Designing a minibinder against a SnoaL-like protein

How can a small helical protein grip a surface that mixes acidic, basic and oily side chains? Charged groups give up water reluctantly and need suitable partners, while nonpolar groups need cover. That is the problem at this site, formed by helix, strand and loop segments of a SnoaL-like domain-containing protein from Subdoligranulum.

Target sequence, possibly one domain of the protein: MNWKEIITAEDREQFLEAVQDLHDSCIVQAVYTPSTYVEENGAMQPINTHSQLVITLQQQILGGGRNTIDLRFEEIVLFRLFPRPPRYDSIIYDCTLLRRDGLFYWADFHTSRIDASFGSIDLSDPGKGAGTWVVAKKMFWKMEQTGWKRTPEG

Starting binder, 63 residues: MDEEKLEYLKEDAEYDRDRFLRIAKFFFKNSGGNPSEDEIQEIIRAFDEFVDAAIELEKYLNQ

Backbone model:
Amino acid sequence: MNWKEIITAEDREQFLEAVQDLHDSCIVQAVYTPSTYVEENGAMQPINTHSQLVITLQQQILGGGRNTIDLRFEEIVLFRLFPRPPRYDSIIYDCTLLRRDGLFYWADFHTSRIDASFGSIDLSDPGKGAGTWVVAKKMFWKMEQTGWKRTPEG
Amino acid sequence: MDEEKLEYLKEDAEYDRDRFLRIAKFFFKNSGGNPSEDEIQEIIRAFDEFVDAAIELEKYLNQ
């Protein structure tokens, strides 16, 4: 499956409809790859211009089966991975994807407020309201059904 | 009037409207026109969230 880039509001709408706002999904993997490295000869390459974060989700399909959804973020400004405490469920009920000032703001929870407060969290109640979020200049997605829908008579 | 805040309130209401429509369409199509009671409640919640965003926009326009 080829990556699809989200560029326009129509691309965002097509993505959200295709993945059903990530309803009934969970994050199963996150891979952050900065562009920094140290060369074999010891030279430091410290500039993180081409960072990438790939989040893989698995989504329950109504009637049985599963989708695997990959989100790829590039040129990351900020992100937070919120590993829920061991006794809390980690189901995503829906997500938020907004674009403001040339940046995508994605969160694994619904919110109509967008700003740096995506990263605010109440440490006295870590299960309340906040979750995983990403602020990045570019976003890509792909989806593959990896299970079977139950189909009456067809 | 803060034009940036106004634009964000408009975008938020449009997002929640489109979200309500996506959720409603999905549950009706996936159920063959007969969503369960739980699915209906999800549609209603999405609609209420859109209404709240629209009310916030209108409050800002009238102040």

Every structure and binding change here is a computational prediction, not an observation. Each round makes substitutions in the binder and compares the result with the incumbent, the best design so far. Substituted positions lie in the binder's first helix unless stated otherwise.

Round 1. Problem: What does R19Q do to the starting design? Solution: It gives a poorer predicted binder. Binder Arg19 forms a salt bridge with target Asp94 and rests against target His110. With glutamine there, no binding arrangement is predicted with confidence, which suggests that a shorter, neutral side chain cannot replace the charge pair. The starting design stays.

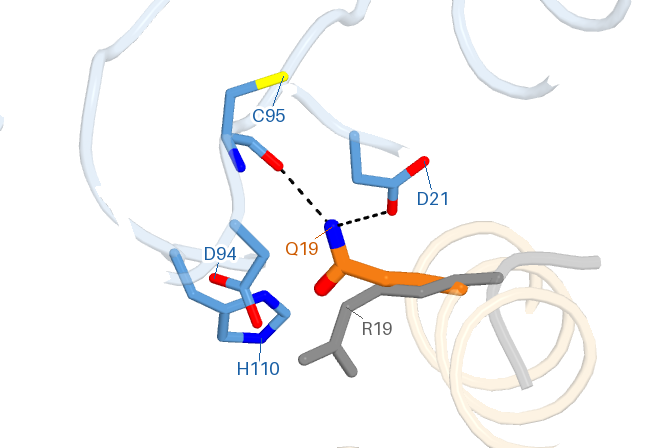
R19Q near target Asp94 and His110, with the old side chain gray, the new one orange and target residues blue. The close-ups each come from a single predicted structure, whose polar contacts are dashed; the text goes by what most predictions agree on, which may be fewer bonds.

Round 2. Problem: How does the design respond to Y15E? Solution: Predicted binding is about the same. Binder Tyr15 lies against target Leu16 and Leu98 and hydrogen bonds to the backbone of target Cys95 and Leu97. Glutamate touches target Arg12 instead. Meanwhile, binder Glu11 loses its salt bridge to target Arg100, and binder Arg22 comes near the like-charged target Arg12. The contacts do not explain why these losses cost so little. Tyr15 is retained.

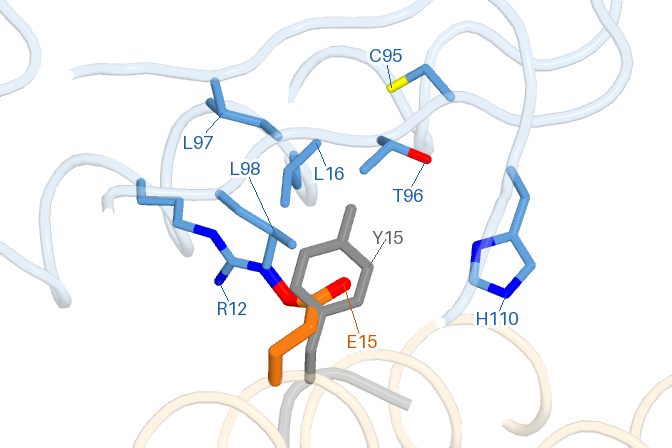
Y15E with target Arg12, Leu16, Cys95, Leu97 and Leu98.

Round 3. Problem: What follows from R22Q? Solution: The modelled interface deteriorates. Binder Arg22 stretches across target Glu13, Leu16 and Glu17, forming salt bridges with Glu13 and Asp21. Glutamine is polar but cannot balance those acids, a likely reason why the variant has no reliable placement. It is dropped.

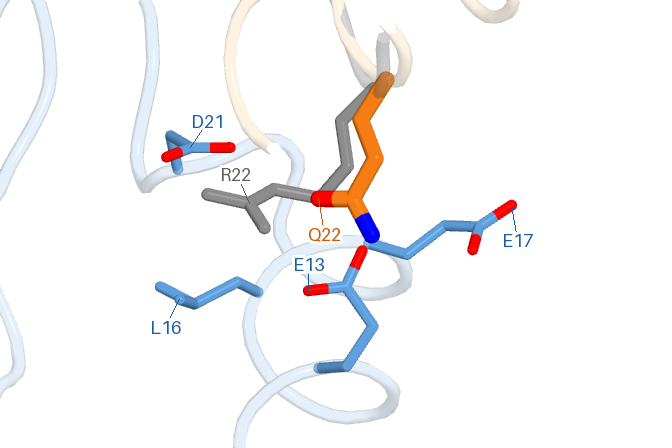
R22Q laid onto the earlier pose, with target Glu13, Leu16, Glu17 and Asp21.

Round 4. Problem: How does an aromatic ring fare in R22F? Solution: The variant is predicted to bind more weakly, and its position on the target is uncertain. Phenylalanine could in principle cover target Leu16, but it offers no charge to the surrounding carboxylates. The incumbent is unchanged.

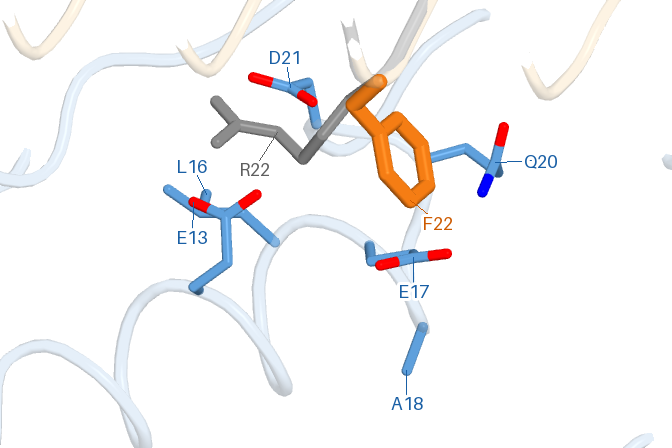
R22F laid onto the earlier pose, with target Glu13, Leu16, Glu17 and Asp21.

Round 5. Problem: What about an aliphatic side chain, R22L? Solution: This too is a poorer predicted binder, with no dependable docking. Leucine mimics the hydrocarbon stem of arginine without its charged tip, so nonpolar contact alone appears insufficient. Arg22 stays in the binder.

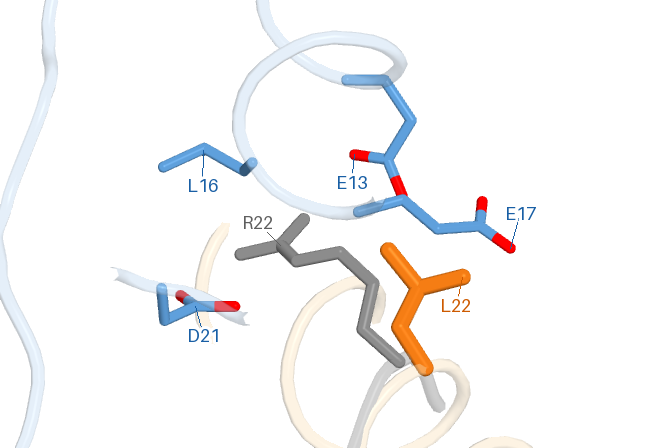
R22L laid onto the earlier pose, with target Glu13, Leu16, Glu17 and Asp21.

Round 6. Problem: What comes of reversing a charge with D18K? Solution: The modelled interface improves. Binder Asp18 sits close to target Glu13, acid beside acid. Lysine lies against that glutamate, without a salt bridge, and relief of the repulsion probably helps. Glu49, in the binder's second helix, also gains contact with target His110. D18K enters the incumbent.

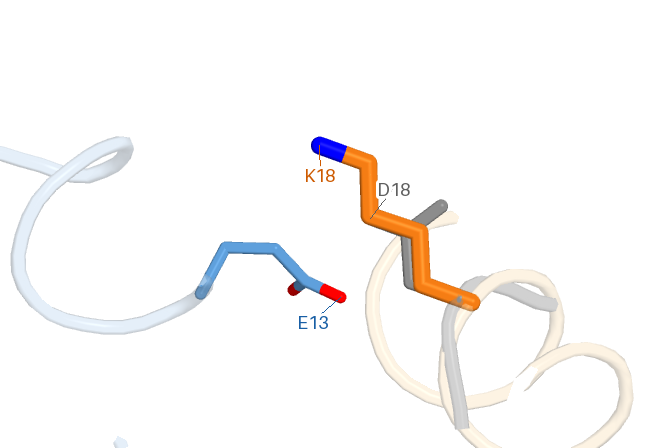
D18K beside target Glu13.

Round 7. Problem: What is the effect of D12E+N30R? Solution: Together they make a better predicted binder. Binder Glu12 keeps the salt bridge that aspartate makes with target Arg100 and, being one carbon longer, also reaches target Ser112. Binder Arg30 touches target Leu62, as asparagine does. The extra reach may matter, but neither substitution is tested alone. Both are carried forward.

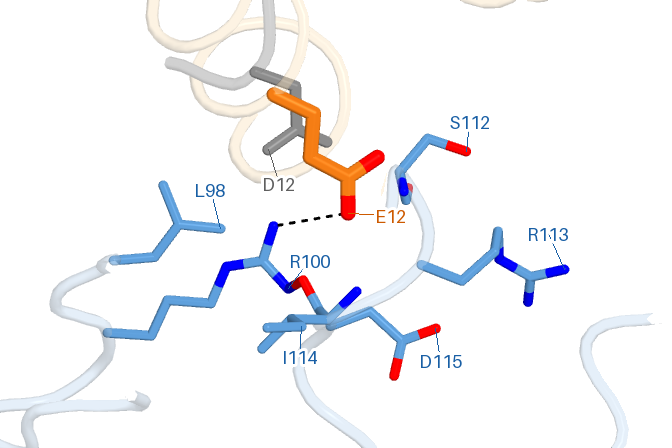
D12E with target Leu98, Arg100 and Ser112.

Round 8. Problem: How does E4Q affect the design? Solution: It is predicted to bind more tightly. Binder Glu4 places a negative charge near target Asp101, in a loop. Glutamine is similar in size but neutral, and only grazes that aspartate, so the gain plausibly comes from removing repulsion. The incumbent adopts E4Q.

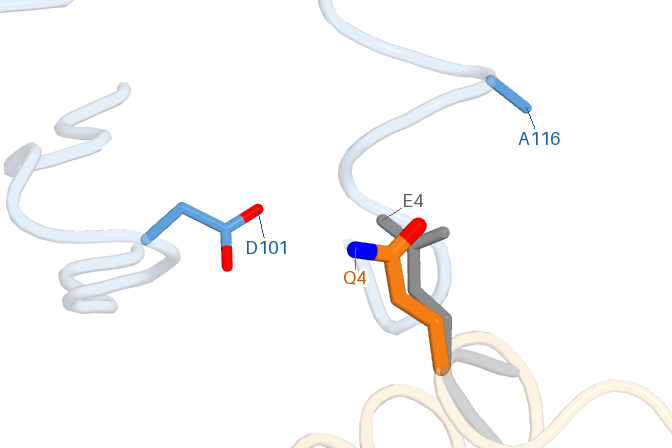
E4Q with target Asp101 and Ala116.

Round 9. Problem: What happens with D16W+E49K, which alters both the first and second helices? Solution: The modelled interface deteriorates sharply. Binder Asp16 hydrogen bonds to target His110, and binder Glu49 leans on the same ring. In the variant, tryptophan lies against His110, lysine finds no lasting partner, and the binder sits differently on the target. The added bulk, the charge reversal or both could be responsible. Neither is kept.

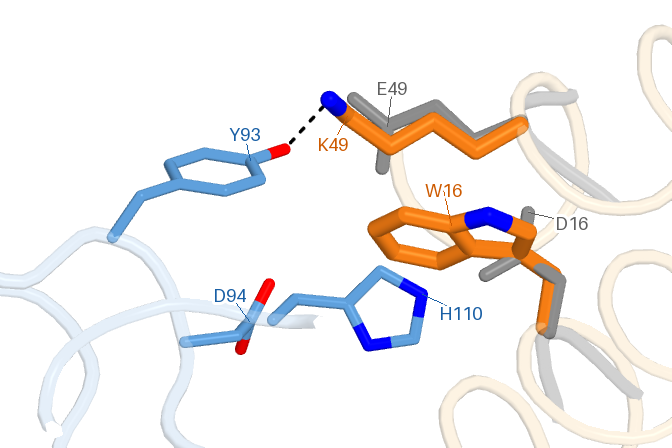
D16W+E49K with target Tyr93, Asp94 and His110, the old binder laid onto the new pose.

Round 10. Problem: Where does Y8Q+F26N lead? Solution: It leads to a poorer predicted binder. Binder Gln8 still touches target Arg100 but lacks the tyrosine's hydrogen bond to target Asp101. Binder Phe26 contacts target Gln20 and His23, whereas asparagine contacts only Gln20, adding a hydrogen bond to it. A new salt bridge between binder Arg45 and target Asp94 evidently does not compensate. The loss cannot be assigned to either substitution, and both are discarded.

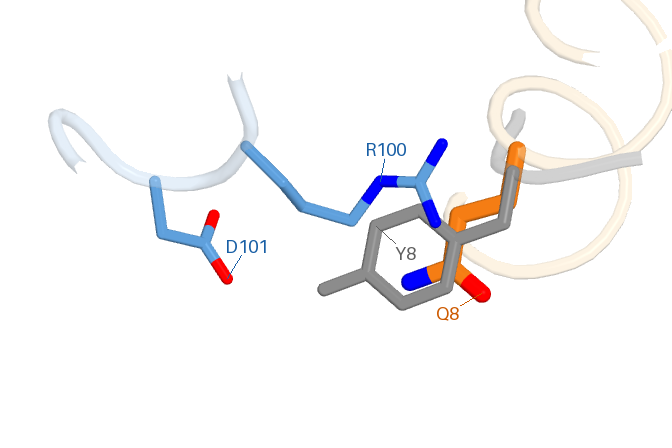
Y8Q with target Arg100 and Asp101.

Round 11. Problem: What is the result of Y8D+D16F+E56A, the last of these in the second helix? Solution: The combination is predicted to bind more tightly. Binder Asp8 stays against target Arg100 and hydrogen bonds to the backbone of target Asp101, despite the like charge nearby. Binder Phe16 trades aspartate's hydrogen bond to target His110 for contact with target Leu98 and Ser112, a reasonable home for a nonpolar ring. Binder position 56 has no steady contact before or after.

The neighbors shift too. Binder Glu11 leaves target Arg100 and Leu98 for a salt bridge with target Arg12, and binder Tyr15 exchanges target Leu16 for Arg12. No substitution can be credited separately, and all three join the incumbent.

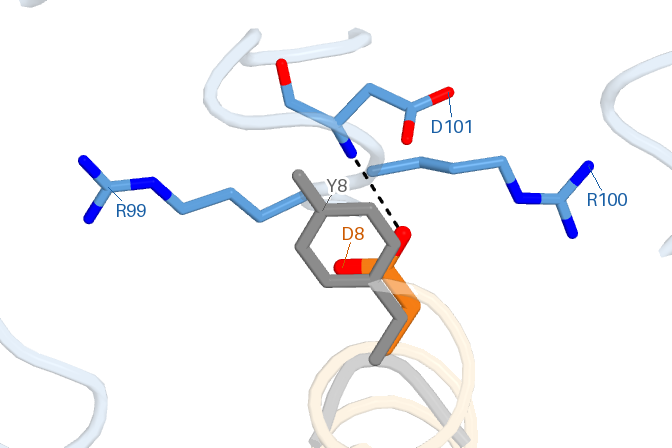
Y8D with target Arg99, Arg100 and Asp101, the old binder laid onto the new pose.

Round 12. Problem: What does R30L change? Solution: The modelled interface is essentially as good as before. Binder Arg30, which now forms a salt bridge with target Asp24, gives way to a leucine with no persistent contact, while binder Tyr15 regains target Leu16. That salt bridge seems to contribute little. The incumbent stands.

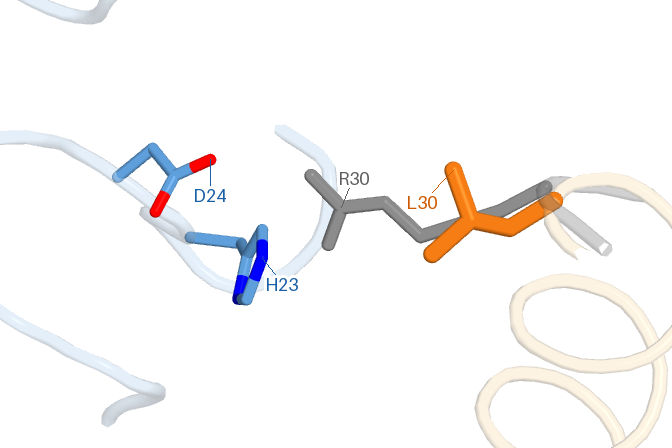
R30L near target His23 and Asp24.

Round 13. Problem: What does adding a hydroxyl through F26Y do? Solution: Predicted binding holds level. Like phenylalanine, binder Tyr26 rests against target His23, and it adds a hydrogen bond to target Asp24. That bond may merely replace ones to water. Phe26 remains.

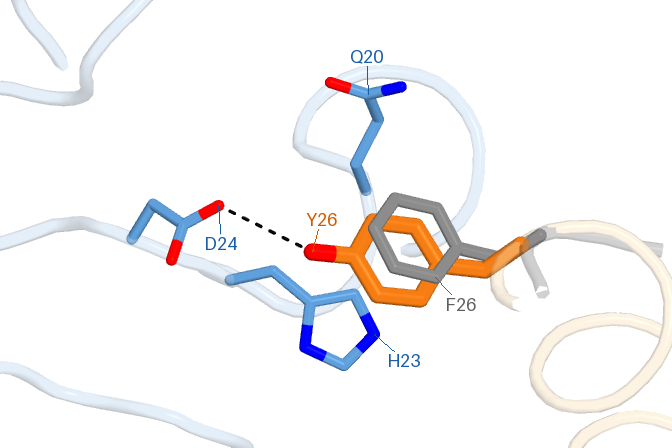
F26Y with target Gln20, His23 and Asp24.

Round 14. Problem: How does the charge reversal D8K turn out? Solution: The variant is a far poorer predicted binder. Lysine still touches target Arg100 but loses the hydrogen bond to the backbone of target Asp101. Binder Glu11 and Tyr15 both let go of target Arg12, while binder Phe16 picks up target His110. Although the acid beside Asp101 is gone, the lost bond and a positive charge against Arg100 probably cost more. Asp8 is kept.

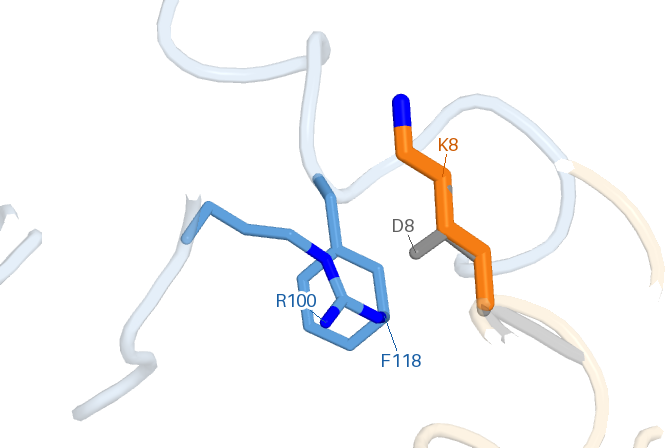
D8K with target Arg100 and Phe118, the old binder laid onto the new pose.

Round 15. Problem: What follows from shortening a side chain with E11D? Solution: The modelled interface improves. Binder Asp11 keeps the salt bridge to target Arg12, though it loses glutamate's additional packing there. A shorter side chain may give up less freedom on binding, but the contacts alone do not account for the gain. E11D is carried forward.

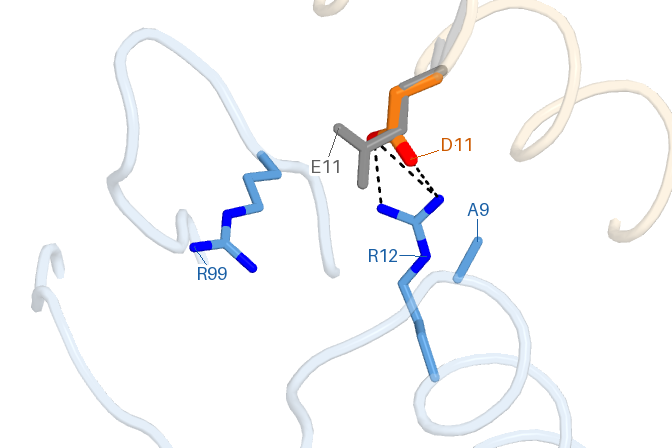
E11D with target Ala9, Arg12 and Arg99.

Round 16. Problem: What is the effect of F26L? Solution: Predicted binding hardly moves. The contact between binder Phe26 and target His23 disappears, and leucine makes no stable replacement, so the ring appears dispensable. The incumbent is unchanged.

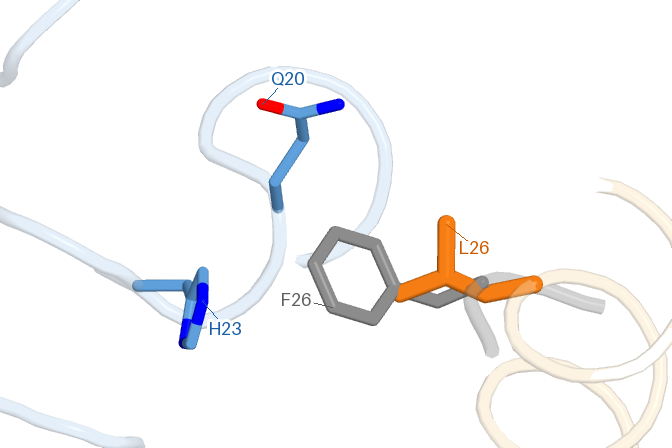
F26L near target Gln20 and His23.

Round 17. Problem: How does R30D compare with the incumbent? Solution: It is an equally good predicted binder, more or less. Binder Arg30 has no lasting target contact in this incumbent, and neither does aspartate, although binder Phe26 slips off target His23. Charge seems to matter little here. Arg30 stays.

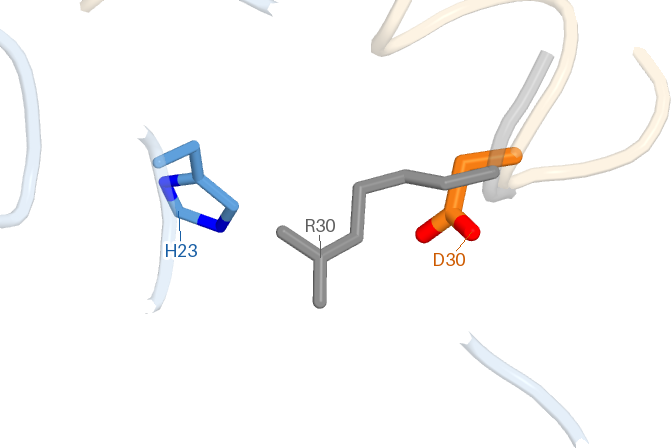
R30D near target His23.

Round 18. Problem: What does a polar aromatic side chain do in R22Y? Solution: The design is predicted to bind far more weakly, and cannot be placed on the target with confidence. Tyrosine can donate a hydrogen bond but cannot reproduce arginine's salt bridges to target Glu13 and Asp21. As with glutamine, phenylalanine and leucine, the missing positive charge is the likely cause. The substitution is rejected.

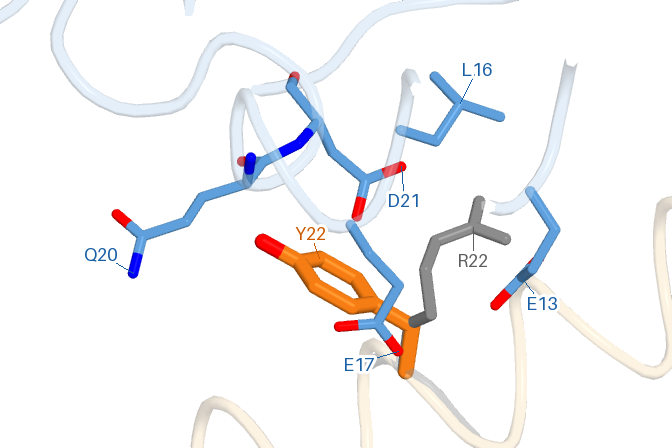
R22Y laid onto the earlier pose, with target Glu13, Leu16, Glu17 and Asp21.

Round 19. Problem: What comes of I23T? Solution: The modelled interface neither improves nor deteriorates appreciably. Binder Ile23 only brushes target Asp94, and the smaller threonine makes no steady contact, so there is apparently little to lose. Ile23 is retained.

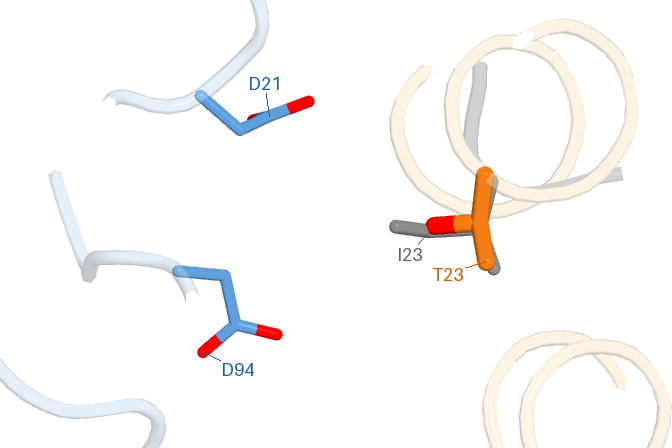
I23T near target Asp21 and Asp94.

The best design overall is the incumbent from round 15, carrying E4Q+Y8D+E11D+D12E+D16F+D18K+N30R+E56A. It is a far better predicted binder than the starting design, and its interface is modelled with confidence.

Final sequence: MDEQKLEDLKDEAEYFRKRFLRIAKFFFKRSGGNPSEDEIQEIIRAFDEFVDAAIALEKYLNQ

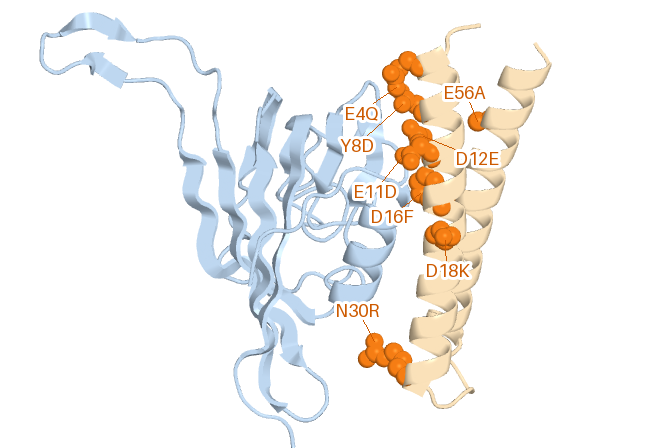
The final complex, with the target pale blue, the binder pale orange and side chains that differ from the start as orange spheres.

What does this target want from a binder? The predictions favor a helix whose charges mirror the surface beneath it. The clearest requirements are binder Arg22, bridging target Glu13 and Asp21, and binder Arg19, pairing with target Asp94 beside His110. Binder Lys18 suits target Glu13, and binder Lys25 pairs with target Glu17, though it is never varied. Earlier in the helix, acids are favored: binder Asp11 for target Arg12, and binder Asp8 and Glu12 by target Arg100. Neutral Gln4 is preferred to glutamate beside target Asp101.

Between these charged regions, binder Tyr15 and Phe16 cover target Leu98, although Tyr15 proves replaceable in the starting design and Phe16 is never tested alone. Binder positions 23, 26 and 30 tolerate the single substitutions tried. The predictions argue against neutral residues at binder positions 19 and 22, acids at 4 and 18, lysine at 8, and tryptophan at 16 combined with lysine at 49.